Reading mutations in a nanobody against NlpE

The target is copper resistance protein NlpE from Sphingomonas: MIRPGLMLAALLMAPAPAMAEPQGLPGHYYLSGMTEVGSELLLRGDGRYRWMLAYGALDLAVEGSWTRSGDMLTLVADPGTLAEDGMESIFARMVLRIEHDGALVPTENLRGAYRKAP

The starting nanobody is: QVQLVESGGGLVQAGGSLRLSCAASGSISSIFKMGWYRQAPGKERELVAAIYFGGSVKYYADSVKGRFTISRDNAKNTVYLQMNSLKPEDTAVYYCAATVFLNTEPYWGQGTQVTVSS

Folding the sequences together gives this model.
């Protein structure tokens, strides 16, 4: 009753991408719902992100890695890339809630929502 | 790699109007923000108005609110500054600036003189 199965070897060899390619998340997002603040968030399929914010003459830029756990998206800046006393340090770690419609809603420090371009 | 060409400056009497234009060319695919700065003799350069790519979000300095309007023609990568009810205090060299995604150092135009006589 014992059958040698090639399926067991194939299952054990299944690759899991280290950076995980989350479905539907990668893309270029634009902040809406704030006056006088412009911001863009690029989520790459390789687990990298790039983020920029402008408020008047202030311009901030952060890049690093993102991960997803359930409906929460976490962005972590690359170590040692932010001035410790700069405004960018406020955004060294960002947590956003993933809404059912695909919007990314910051949980602190910003209001509004990031949405892909129409 | 982004080139900016301003036009529309000149001499105008107080109460008059001028429209500035700034055409962007070169590596323009990732322009994040475009805007206008001005610098009067003996003063620091100041942001007058800005428009953020990917939204309808605009910024105006308090000194120009209600008199100046920034707009962008995304198809031509051109921004405009409509300056109405001009005052002698608006006399300055006006510079177009563009910020590309993840580069907080702006690209600058050569400047155009605006002179408002009483």

The target site spans strands carrying H28, Y30, G38 to E40, L42, R50 to Y55 and D59, and loops at M34 to V37 and G56 to A57. Numbering is sequential along each chain, and residues belong to the nanobody unless marked as the target's. All structures and binding effects here are computed and await experimental testing. Each design is compared with the working design, initially the starting nanobody.

What does F32S+Y52W+F53I do? F32 lies across target G38 to E40 and M52 to A54, Y52 hydrogen-bonds to the backbone of target E36 and G56, and F53 has no steady contact. Predicted binding is greatly reduced. No reliable pose emerges, perhaps because two closely fitted rings change together.

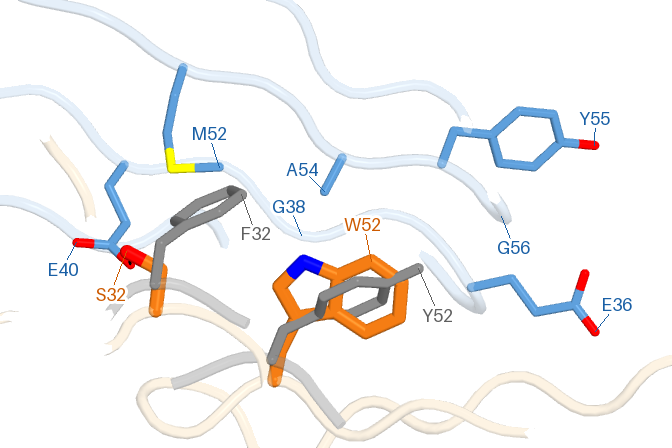
Y52W and F32S near target E36, G38, M52 and G56, with old side chains gray, new ones orange and the target blue. The close-ups each come from a single predicted structure, whose polar contacts are dashed; the discussion ignores those that don't recur across predictions.

How does Y59W+V100P+L102E fare, given that Y59 rests on target E36 and G56, V100 grazes target M52, and L102 leans on target R50? It comes out behind in the prediction. In a different pose, W59 only brushes target G56, and E102 sits near target E63, where like charges may repel.

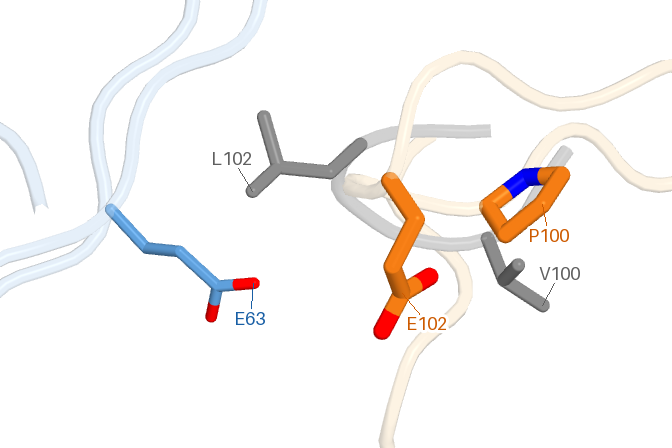
L102E and V100P in an overlay, with target E63.

What about F53M+F101Y? F53 makes no steady contact, while F101 nestles among target H28, E40, L42, R50 and M52. Computed binding goes down sharply. The pose is uncertain; the added hydroxyl may fit poorly there, though F53M could contribute.

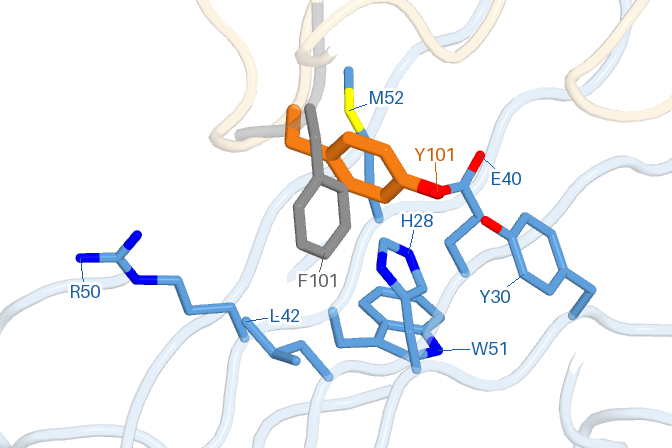
F101Y overlaid near target H28, E40, L42, R50 and M52.

Y52 bonds to the target backbone, V100 skims target M52, and T104 touches target D59, so what follows from Y52F+V100D+T104A? Predicted binding is reduced. The nanobody sits differently, with F52 against target A61, E63 and T81. Losing the tyrosine hydroxyl plausibly removes an anchor.

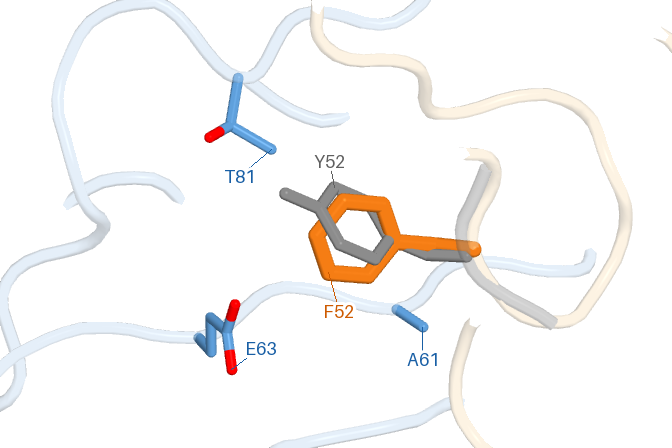
Y52F in an overlay, with target A61, E63 and T81.

How does F53I+G55T+T99L compare? F53 and G55 lack steady contacts, and in CDR3, T99 just reaches target M52 and D59. This design comes out ahead in the prediction and becomes the working design. L99 packs against both residues, T55 brushes target Y30 and L31, and L102 gains a backbone hydrogen bond to target R50. Leucine's longer nonpolar chain may fill a gap, though no mutation is tested alone.

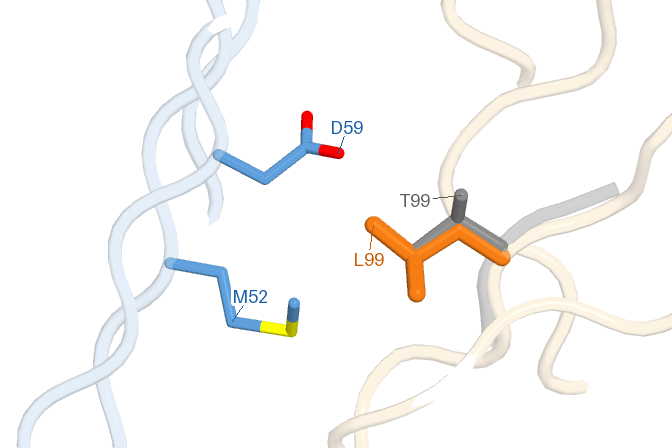
T99L beside target M52 and D59.

What happens with Y52W+Y59L+T104N? Both tyrosines contact target E36 and G56, while T104 now has no steady partner. Computed binding goes down steeply. No dependable pose is found; tryptophan may be too bulky to reproduce Y52's backbone bonds.

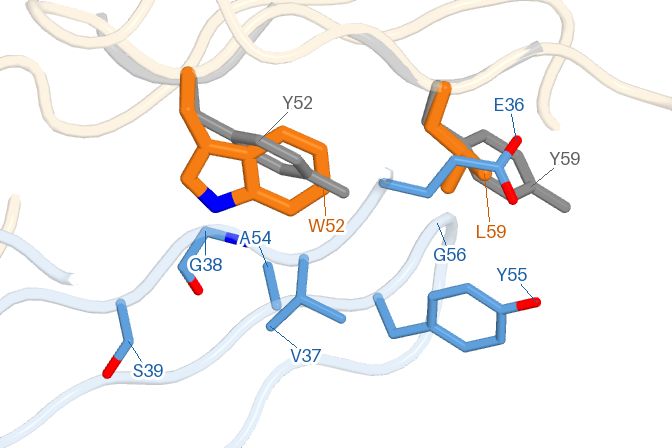
Y52W and Y59L overlaid near target E36, Y55 and G56.

And Y52W+V57Q+Y59N, which replaces three CDR2 residues packed around target E36? It falls far behind in the prediction. The placement is unresolved, consistent with the target's loops needing these side chains, though their separate roles remain unclear.

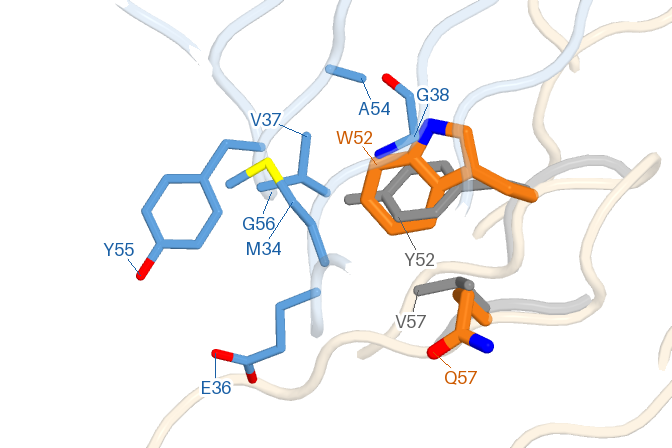
Y52W and V57Q overlaid near target M34, E36, V37 and G56.

Where does F32N+N103S lead, with F32 covering two target strands and N103 barely reaching target M52? Predicted binding is much reduced. No convincing pose forms, probably because small, polar asparagine cannot cover the same surface.

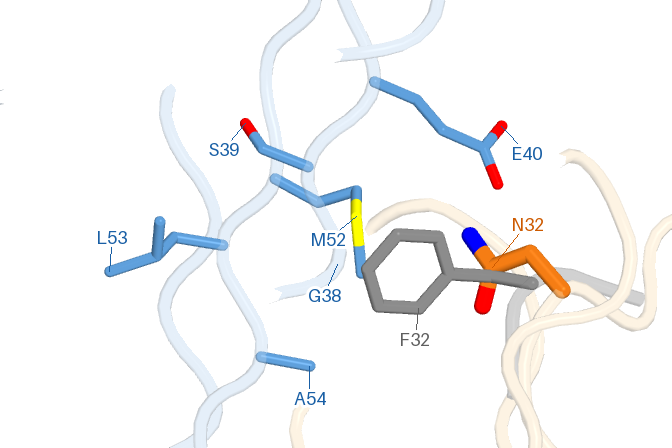
F32N by target G38 to E40 and M52 to A54.

What is the effect of V57I+T104A, when V57 touches target E36 and T104 has no steady contact? Computed binding goes down. I57 still packs there, and L102's backbone bond to target R50 disappears, but the contacts offer no firm explanation.

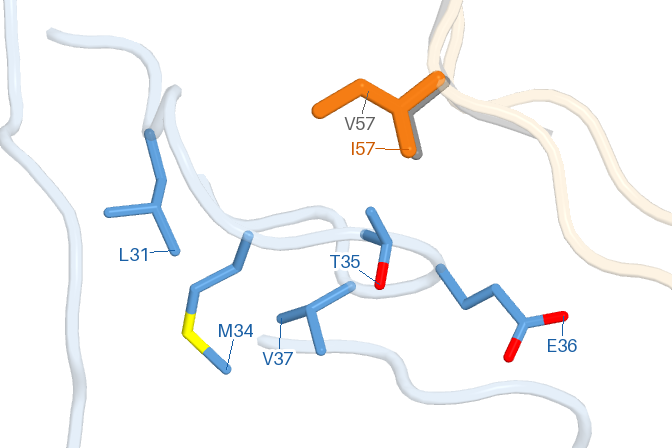
V57I with target M34 to V37.

What does G54H+K58R+L102P change? G54 grazes target Y30 and E40, K58 grazes target E36, and L102 packs and bonds with target R50. Predicted binding is essentially unchanged, and the working design stays. H54 packs on target Y30 and P102 on target R50, while L99 loses target M52, so gains and losses may cancel.

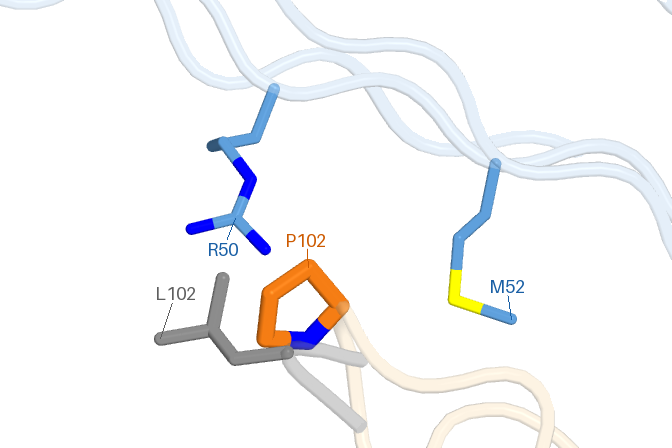
L102P beside target R50 and M52.

How about V57T+L99R+F101D? V57 contacts target E36, L99 target M52 and D59, and F101 the pocket around target L42. The design ends up far behind in the prediction. R99 and D101 form salt bridges with target D59 and R50 respectively, but F32 loses target G38 to E40. Charge pairs apparently cannot replace the lost packing.

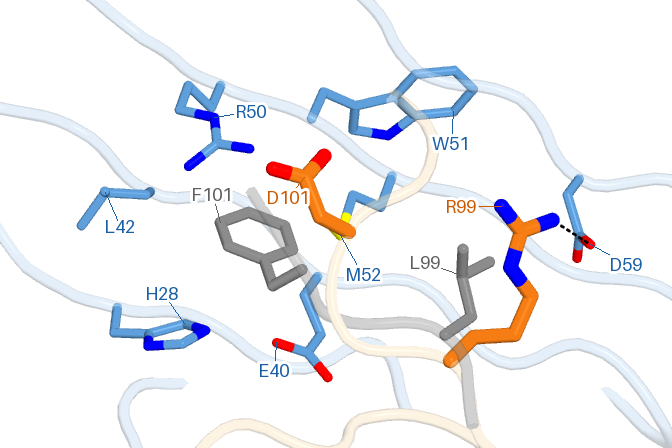
F101D and L99R with target L42, R50, M52 and D59.

What comes of F32T+Y52I+G54S, where both rings press on target G38 and A54, and G54 skims target Y30? Computed binding goes down heavily. No clear pose remains, and the smaller branched side chains probably cannot mimic flat rings.

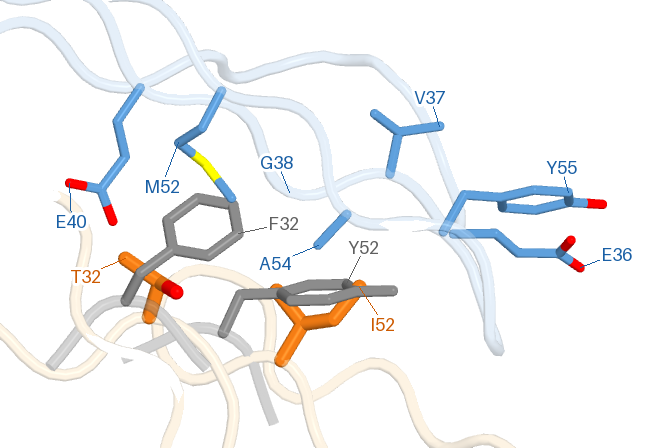
Y52I and F32T near target E36, G38, M52 and A54.

F32 spans the target's strands and Y59 lies on target E36, Y55 and G56; what does F32S+Y59S do? Predicted binding is severely reduced. The model settles on no pose, likely because serines leave both surfaces uncovered.

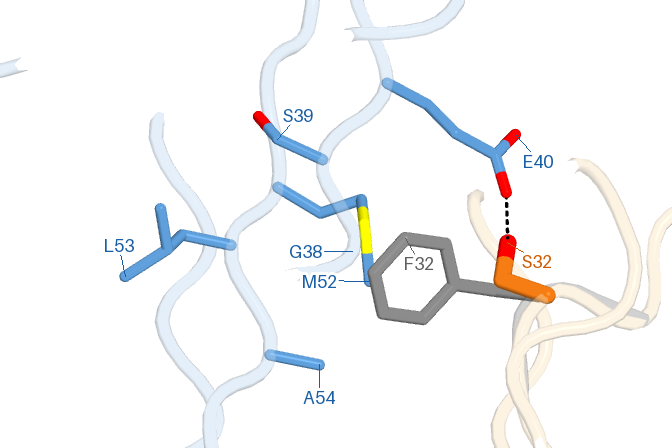
F32S by target G38 to E40 and M52 to A54.

What about V100D+N103Y, at two CDR3 residues that only brush target M52? Computed binding goes up, making this the working design. D100 still grazes target M52, Y103 lightly touches target R50 and M52, and L102 loses its bond and packing with target R50. These contacts do not explain the gain.

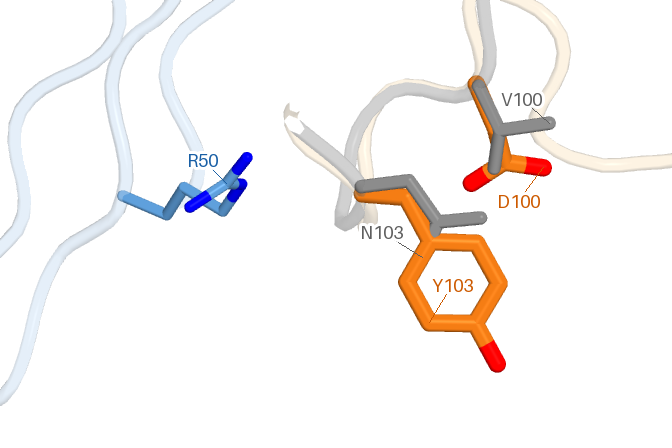
N103Y and V100D with target R50.

How does Y52W+Y59R+L102W perform? Y52 bonds to the backbone of target E36, A54 and G56, Y59 packs nearby, and L102 now skims target R50. It lands far behind in the prediction. The pose is undetermined, as with every Y52W design, suggesting a poor fit for tryptophan.

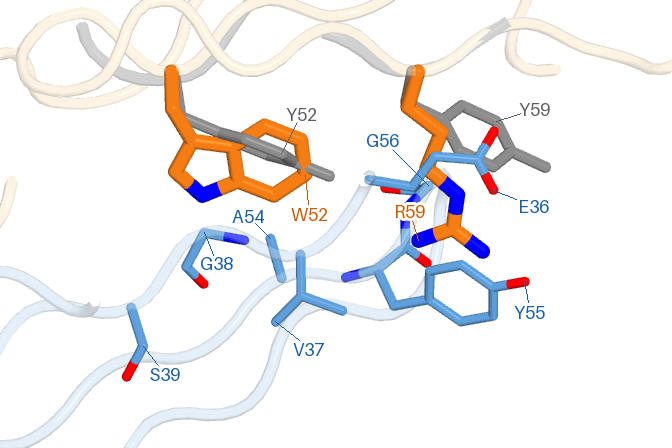
Y52W and Y59R overlaid near target E36, A54 and G56.

What results from F32I+G54V+V57S, with F32 on the target's strands, G54 near target Y30, and V57 against target T35 and E36? Predicted binding is strongly reduced. I32 keeps only target E40 and M52, and K65 loses its salt bridge to target E36, although V54 and S57 make new contacts. Being nonpolar seems insufficient at position 32.

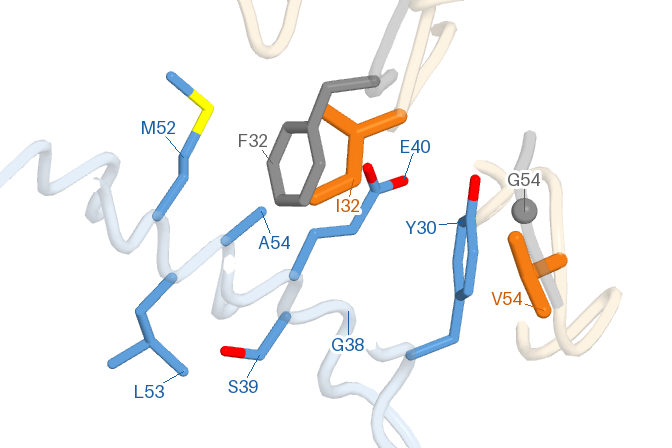
F32I and G54V with target Y30, G38, E40 and M52.

What does K58T+T104G+P106Y bring? K58 brushes target E36, T104 brushes target R50 and A61, and P106 has no steady contact. Predicted binding is improved, and the working design takes these mutations. Y106 packs against target D59 and hydrogen-bonds to it, while T58 and G104 touch only lightly. A hydroxyl suits that carboxylate and may account for the gain, though it is not isolated.

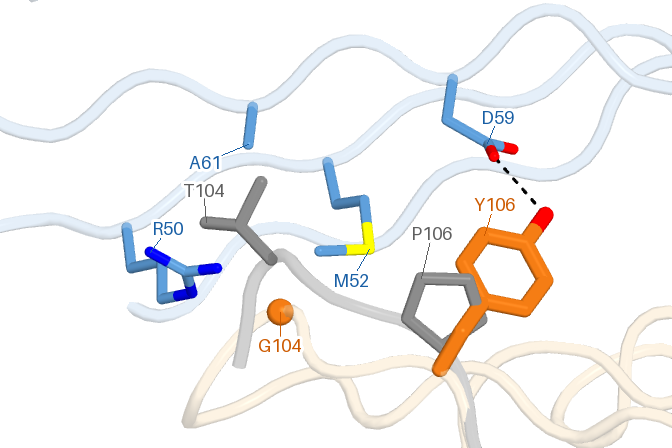
T104G and P106Y with target R50, M52, D59 and A61.

How does G54R+V57A+L102Y fare? G54 skims target Y30, V57 packs on target T35 and E36, and L102 again bonds to target R50 through the backbone. Computed binding goes down. R54 and Y102 hydrogen-bond to target Y30 and H28 respectively, but A57 hardly reaches the loop, a loss that may outweigh them.

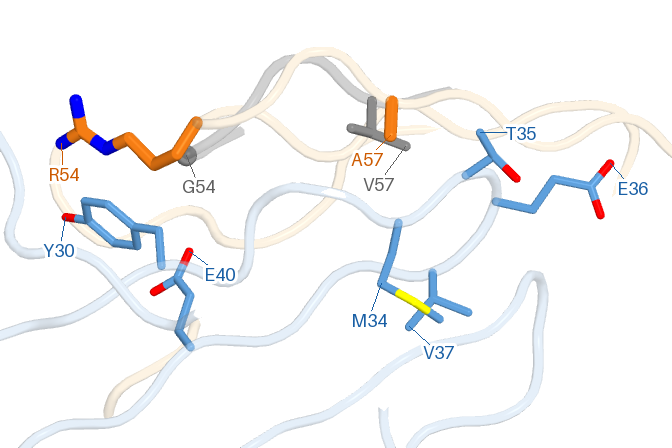
V57A and G54R with target Y30, T35, E36 and V37.

What happens with F32V+G54Y+Y59N, when F32 covers the target's strands, G54 grazes target Y30, and Y59 rests on target E36, Y55 and G56? It comes out far behind in the prediction. The pose shifts: V32 retains only target E40, Y54 reaches target H28, Y30, A117 and P118, and K33 loses target A54 and G56. The new ring apparently cannot compensate for the two removed.

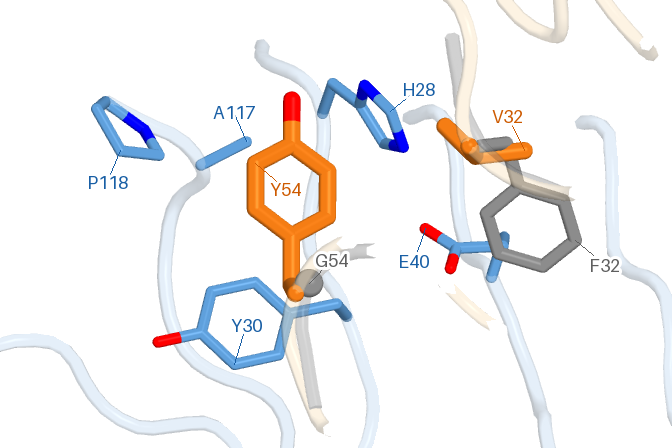
F32V and G54Y in an overlay, with target H28, Y30, E40, A117 and P118.

The best design carries F53I+G55T+K58T+T99L+V100D+N103Y+T104G+P106Y and comes out far ahead of the start in the prediction, with a confidently modelled interface. Its sequence is: QVQLVESGGGLVQAGGSLRLSCAASGSISSIFKMGWYRQAPGKERELVAAIYIGTSVTYYADSVKGRFTISRDNAKNTVYLQMNSLKPEDTAVYYCAALDFLYGEYYWGQGTQVTVSS

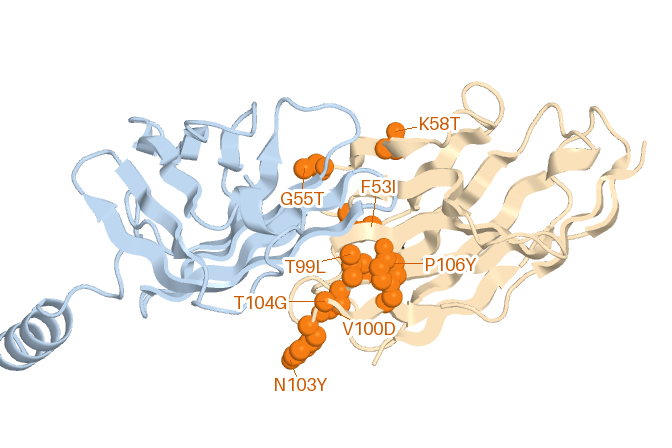
The final complex, target pale blue and nanobody pale orange, with side chains that differ from the start as orange spheres.

For this target, the predictions favor phenylalanine at 32, lying across the strands, and at 101, in the pocket around target L42. They favor tyrosine at 52 to bond with the target backbone, and tyrosine at 59 and valine at 57 against the target's loops. K33 and K65 pair with target D59 and E36, and L47 packs on target G56 and A57, though these three were never varied. Leucine at 99 and tyrosine at 106 add contacts around target D59 in designs with improved predicted binding.

The predictions argue against replacing the aromatic residues at 32, 52, 59 and 101, even with other rings, and against trading packing for salt bridges. Because mutations always came in groups, each preference is an inference. Positions with little initial contact appear to offer the most room for change.